Student: How can a small helical protein grip a surface where oily side chains lie among charged and polar ones? The target is the GAF domain of a cGMP-specific 3',5'-cyclic phosphodiesterase from Drosophila mojavensis.

Target: DIDVLCHKILVNVGLLTHADRGSLFLAKGTPNNRYLVAKLFDVTQTTALKDAVTRARAEEIIIPFGIGIAGMVAQTKQMINIKEAYKDARFNCEIDLKTGYTTNAILCMPICNYEGDIIGVAQIINKTNGCMEFDEHDVEIFRRYLTFCGIGI

Starting 70-residue minibinder: MSPRERYNRRKIREAIVELSDLLLEMVRSPDPGAVYREALRLAEGYRRYFPPKLFRFLIRYLREFYRFVQ

Tutor: It has to cover the nonpolar patches while leaving polar groups either a partner or access to water. Every structure and binding outcome here is a prediction from modeled complexes, not a measurement.

Student: What does L24K do in the binder's first helix?

Tutor: Predicted affinity increases, and this variant becomes the parent sequence. Like leucine, lysine lies against target N12 and L16 and makes a backbone hydrogen bond to Y145. It adds a hydrogen bond to N12, so a greasy stem with a polar tip may suit this spot.

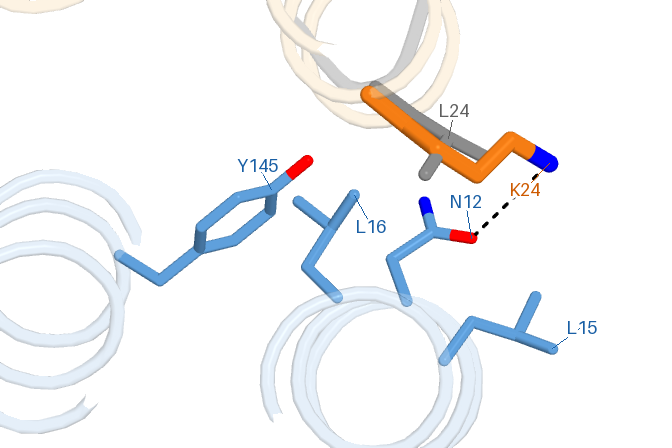
Binder L24K, old side chain gray and new orange, with target N12, L15, L16 and Y145 in blue. Throughout, dashed lines are the polar contacts of just the one model drawn; only those that persist from model to model count as bonds in the text.

Student: And F68L, in the third helix?

Tutor: Predicted affinity is far lower. The ring spans target H137, E140, I141 and R144, whereas leucine reaches only E140, probably covering too little of the patch. Binder K24 also loses its bond to target N12.

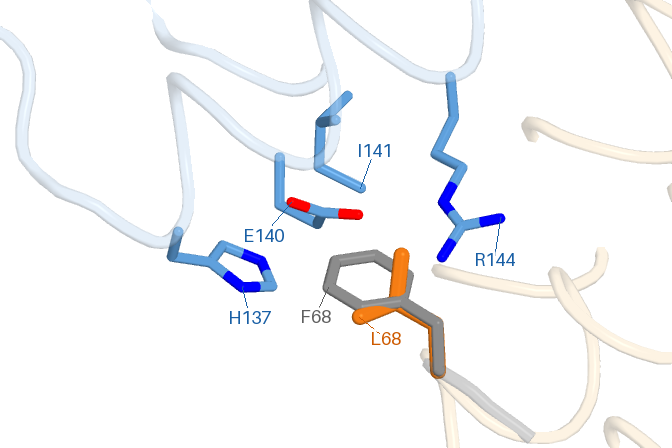
Binder F68L beside target H137, E140, I141 and R144.

Student: What about D21Y in the first helix?

Tutor: It sharply decreases predicted affinity. Aspartate forms a salt bridge with target K8 and a hydrogen bond to N12. Tyrosine still touches and hydrogen-bonds to K8, but the charge pairing goes, as do the bonds from binder positions 21 and 24 to N12. That polar network likely matters.

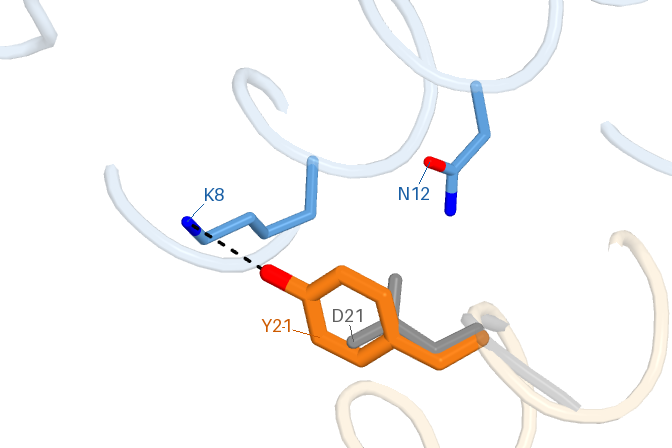
Binder D21Y with target K8 and N12.

Student: How does F68V fare?

Tutor: Predicted affinity is much lower. Of the ring's target partners, valine keeps only R144, again suggesting that a small side chain leaves this patch poorly covered.

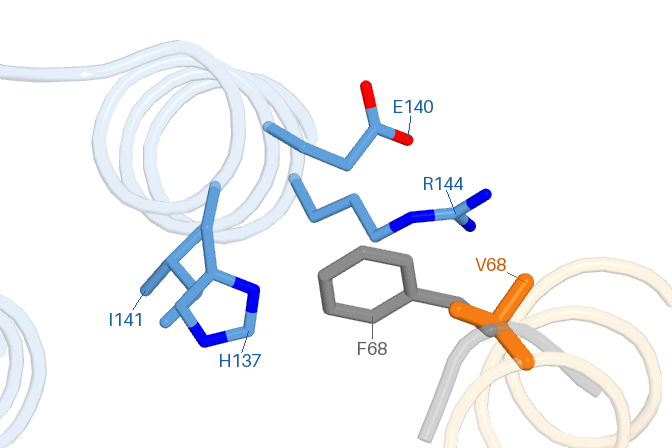
Binder F68V near target H137, E140, I141 and R144.

Student: What happens with F57L in the third helix?

Tutor: Predicted affinity is higher, so F57L joins L24K in the parent sequence. Local contacts don't explain it: leucine keeps target Y114 but gives up T147 and I151. Elsewhere, binder I16 gains target C149 and G152, and binder S20 settles against Y145, while S20 and K24 lose their bonds to target N12. The binder may sit a little differently.

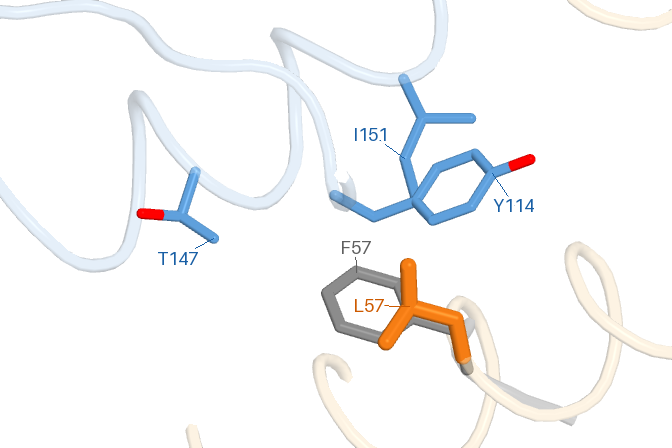
Binder F57L with target Y114, T147 and I151.

Student: And K24R?

Tutor: Predicted affinity is about the same, and lysine stays. Arginine gains a hydrogen bond to target N12 but loses L15, which lysine now touches, perhaps an even trade.

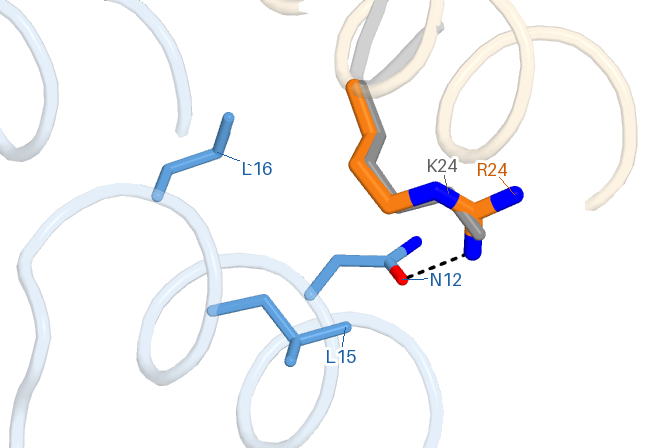
Binder K24R beside target N12, L15 and L16.

Student: What about K24L, L54Q and Y61Q together?

Tutor: They leave predicted affinity essentially unchanged, and none is kept. Binder L24 covers the same target residues as lysine and regains the backbone bond to Y145. In the third helix, Q54 retains target Y114 and I151 and hydrogen-bonds to the I151 backbone, while Q61 keeps T147 and F148 but loses I151. Gains and losses may cancel.

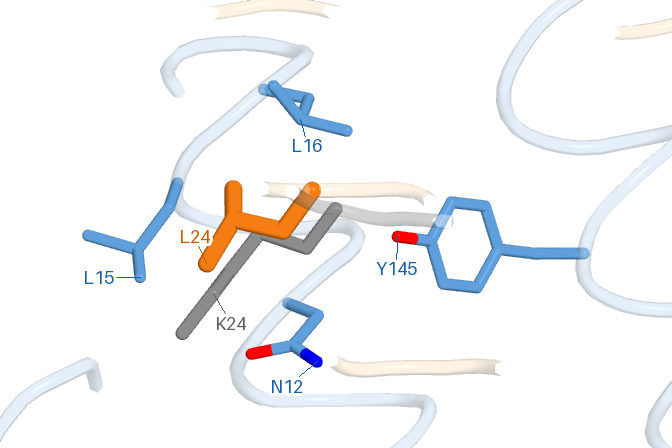
Binder K24L with target N12, L15, L16 and Y145.

Student: What does R28L do in the first helix?

Tutor: Predicted affinity hardly moves, so the parent sequence stands. Contact shifts from target L15 to L16, exchanging one nonpolar neighbor for another.

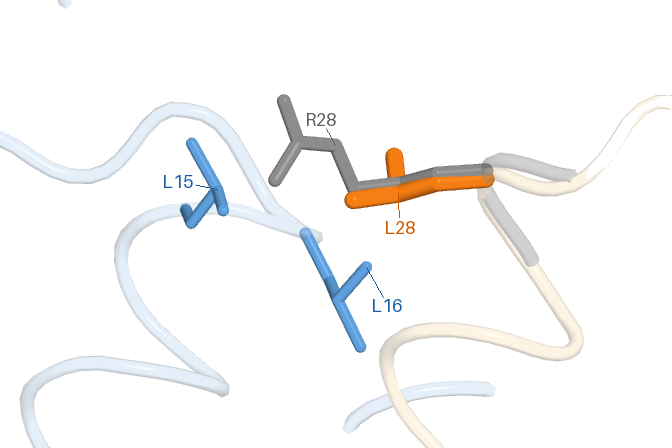
Binder R28L near target L15 and L16.

Student: And I16A, on the same helix?

Tutor: Predicted affinity decreases. Isoleucine nestles against target F148, C149, I151 and G152, while alanine touches only L5. A lone methyl group probably cannot fill that hydrophobic space.

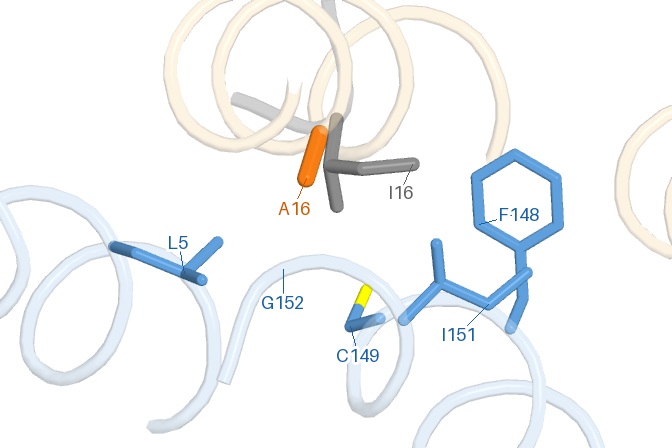
Binder I16A among target L5, F148, C149, I151 and G152.

Student: How about V17W next door?

Tutor: Predicted affinity is similar, and valine stays. Both side chains rest against target V4, L5 and K8, so there seems to be room for bulk but little reward for it.

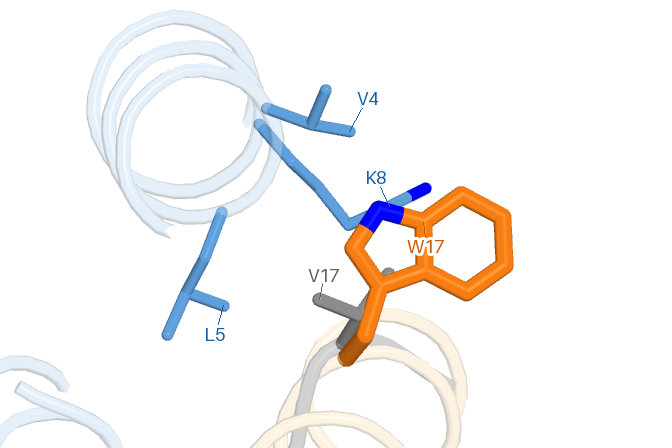
Binder V17W with target V4, L5 and K8.

Student: What comes of combining L19I, L54I and F68V?

Tutor: Predicted affinity holds roughly steady, and the parent sequence is retained. Binder I19, in the first helix, keeps target F148; I54 keeps Y114 but loses I151; V68 reaches only I141 and R144. Meanwhile binder E64 gains a salt bridge with target R144, and binder F65 gains I141 and Y145. These may compensate for the missing ring, though no single mutation can be credited.

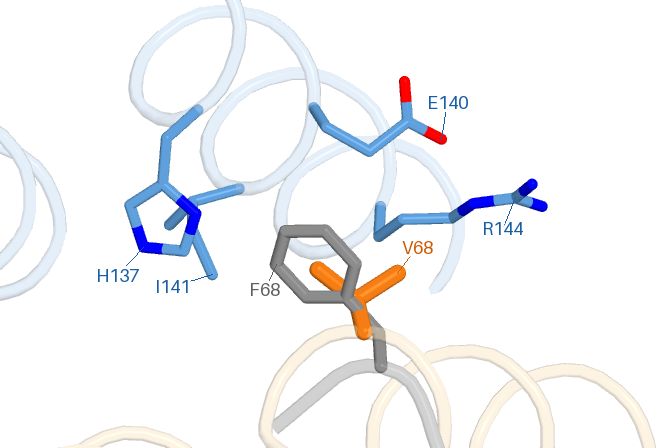
Binder F68V beside target H137, E140, I141 and R144.

Student: And L58E, F65Y and F68L, all in the third helix?

Tutor: Predicted affinity is far lower. The variant cannot be placed reliably, so its contacts are unknown. In the parent sequence, L58 touches target F148 and I151, F65 touches R144, and F68 covers its usual patch. Putting a charge against nonpolar residues while shrinking position 68 is a plausible cause.

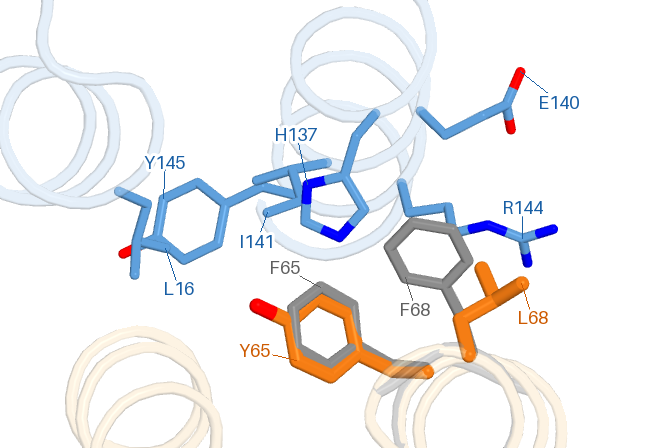
Binder F68L and F65Y, laid onto the earlier design's pose, near target H137, E140, I141, R144 and Y145.

Student: What about S20R, K24F and K53R?

Tutor: Predicted affinity decreases greatly. Binder S20 sits against target Y145 with a backbone hydrogen bond, whereas arginine reaches to K8, I9 and the V4 backbone. Binder F24 loses target L16, and R53, in the third helix, keeps Y114. Crowding at position 20 may disturb the first helix, but that mutation isn't isolated.

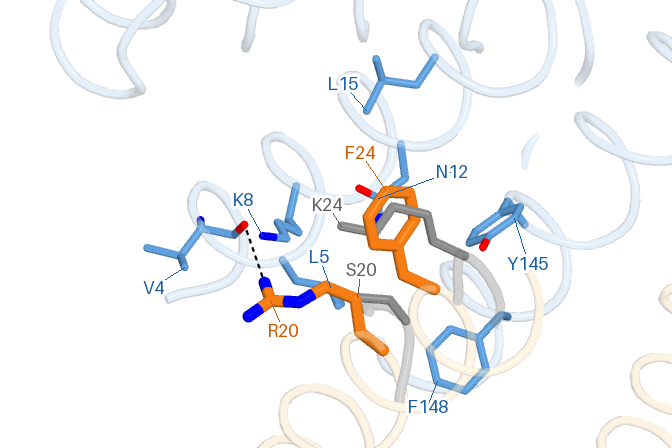
Binder S20R and K24F with target V4, K8, N12, L15 and Y145.

Student: How do F50Y, K53S and Y61P fare?

Tutor: This variant has much lower predicted affinity. Binder loop residue F50 only grazes target I151, and tyrosine finds no lasting partner. Serine at 53 loses target Y114. Proline at 61 just brushes F148, where tyrosine lies against T147, F148 and I151. Proline also tends to break helices, which may contribute.

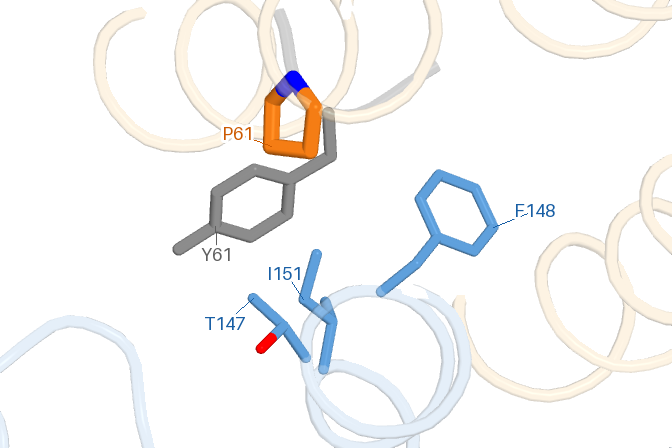
Binder Y61P near target T147, F148 and I151.

Student: And R28L, L57F and Y61E?

Tutor: Predicted affinity increases, and all three enter the parent sequence. Binder L28 trades target L15 for L16, the restored F57 regains T147 and I151, and E61 keeps T147 and F148 while losing I151. Binder S20 recovers its bonds to target N12, and K24 its backbone bond to Y145. Since R28L alone is neutral and leucine is favored at 57 earlier, the benefit seems to depend on context.

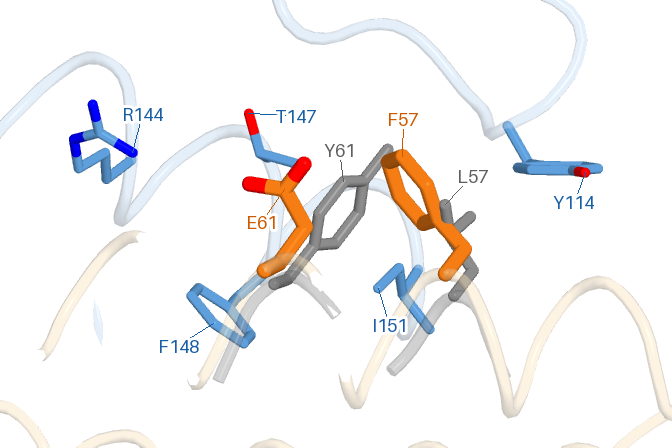
Binder Y61E and L57F with target Y114, R144, T147, F148 and I151.

Student: What does E61Q do?

Tutor: Predicted affinity is about level, so glutamate stays. Glutamine touches the same target residues, T147 and F148, suggesting that the negative charge matters little.

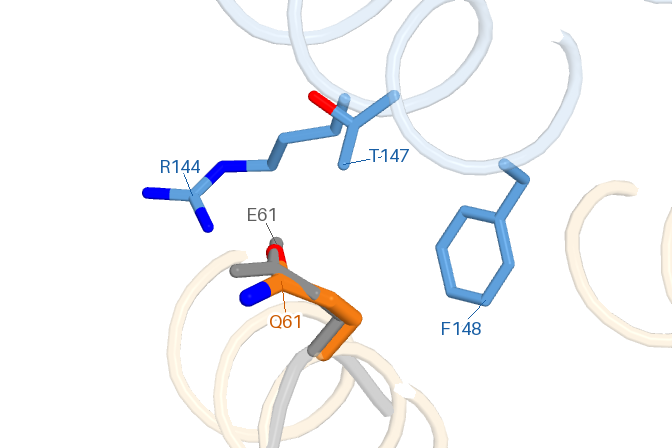
Binder E61Q beside target R144, T147 and F148.

Student: Which design is best overall?

Tutor: The one carrying L24K, R28L and Y61E, with position 57 back to phenylalanine. Its predicted affinity is far higher than the starting design's, and its interface is modeled with confidence.

Final sequence: MSPRERYNRRKIREAIVELSDLLKEMVLSPDPGAVYREALRLAEGYRRYFPPKLFRFLIRELREFYRFVQ

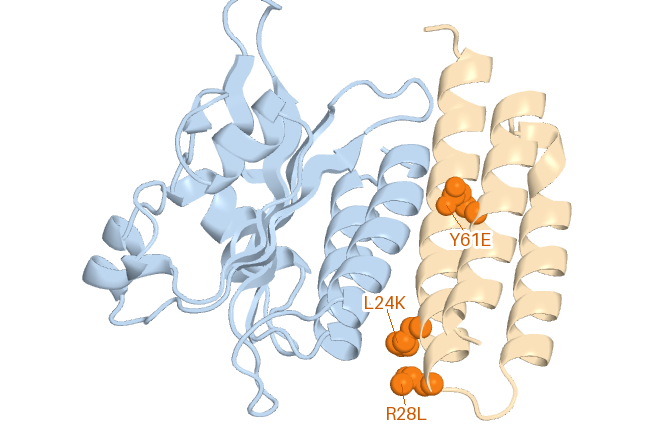
The final complex, target pale blue and binder pale orange, with side chains that differ from the start as orange spheres.

Student: So what does this target want from a binder?

Tutor: The predictions favor two helices laying nonpolar side chains around target Y145, F148 and I151, with a substantial hydrophobic residue at binder position 16. They favor phenylalanine at 68 across target H137, E140, I141 and R144, and aspartate at 21 to pair with target K8 and N12. Lysine or arginine suits binder position 24, and a small residue probably suits 20. Positions 17, 28 and 61 allow some variety, while the choice at 57 depends on the surrounding sequence.

They disfavor alanine at 16, tyrosine at 21, and shrinking 68 without compensating contacts. Less certainly, because these mutations come in groups, they argue against a charge at 58, bulk at 20 and proline in the third helix.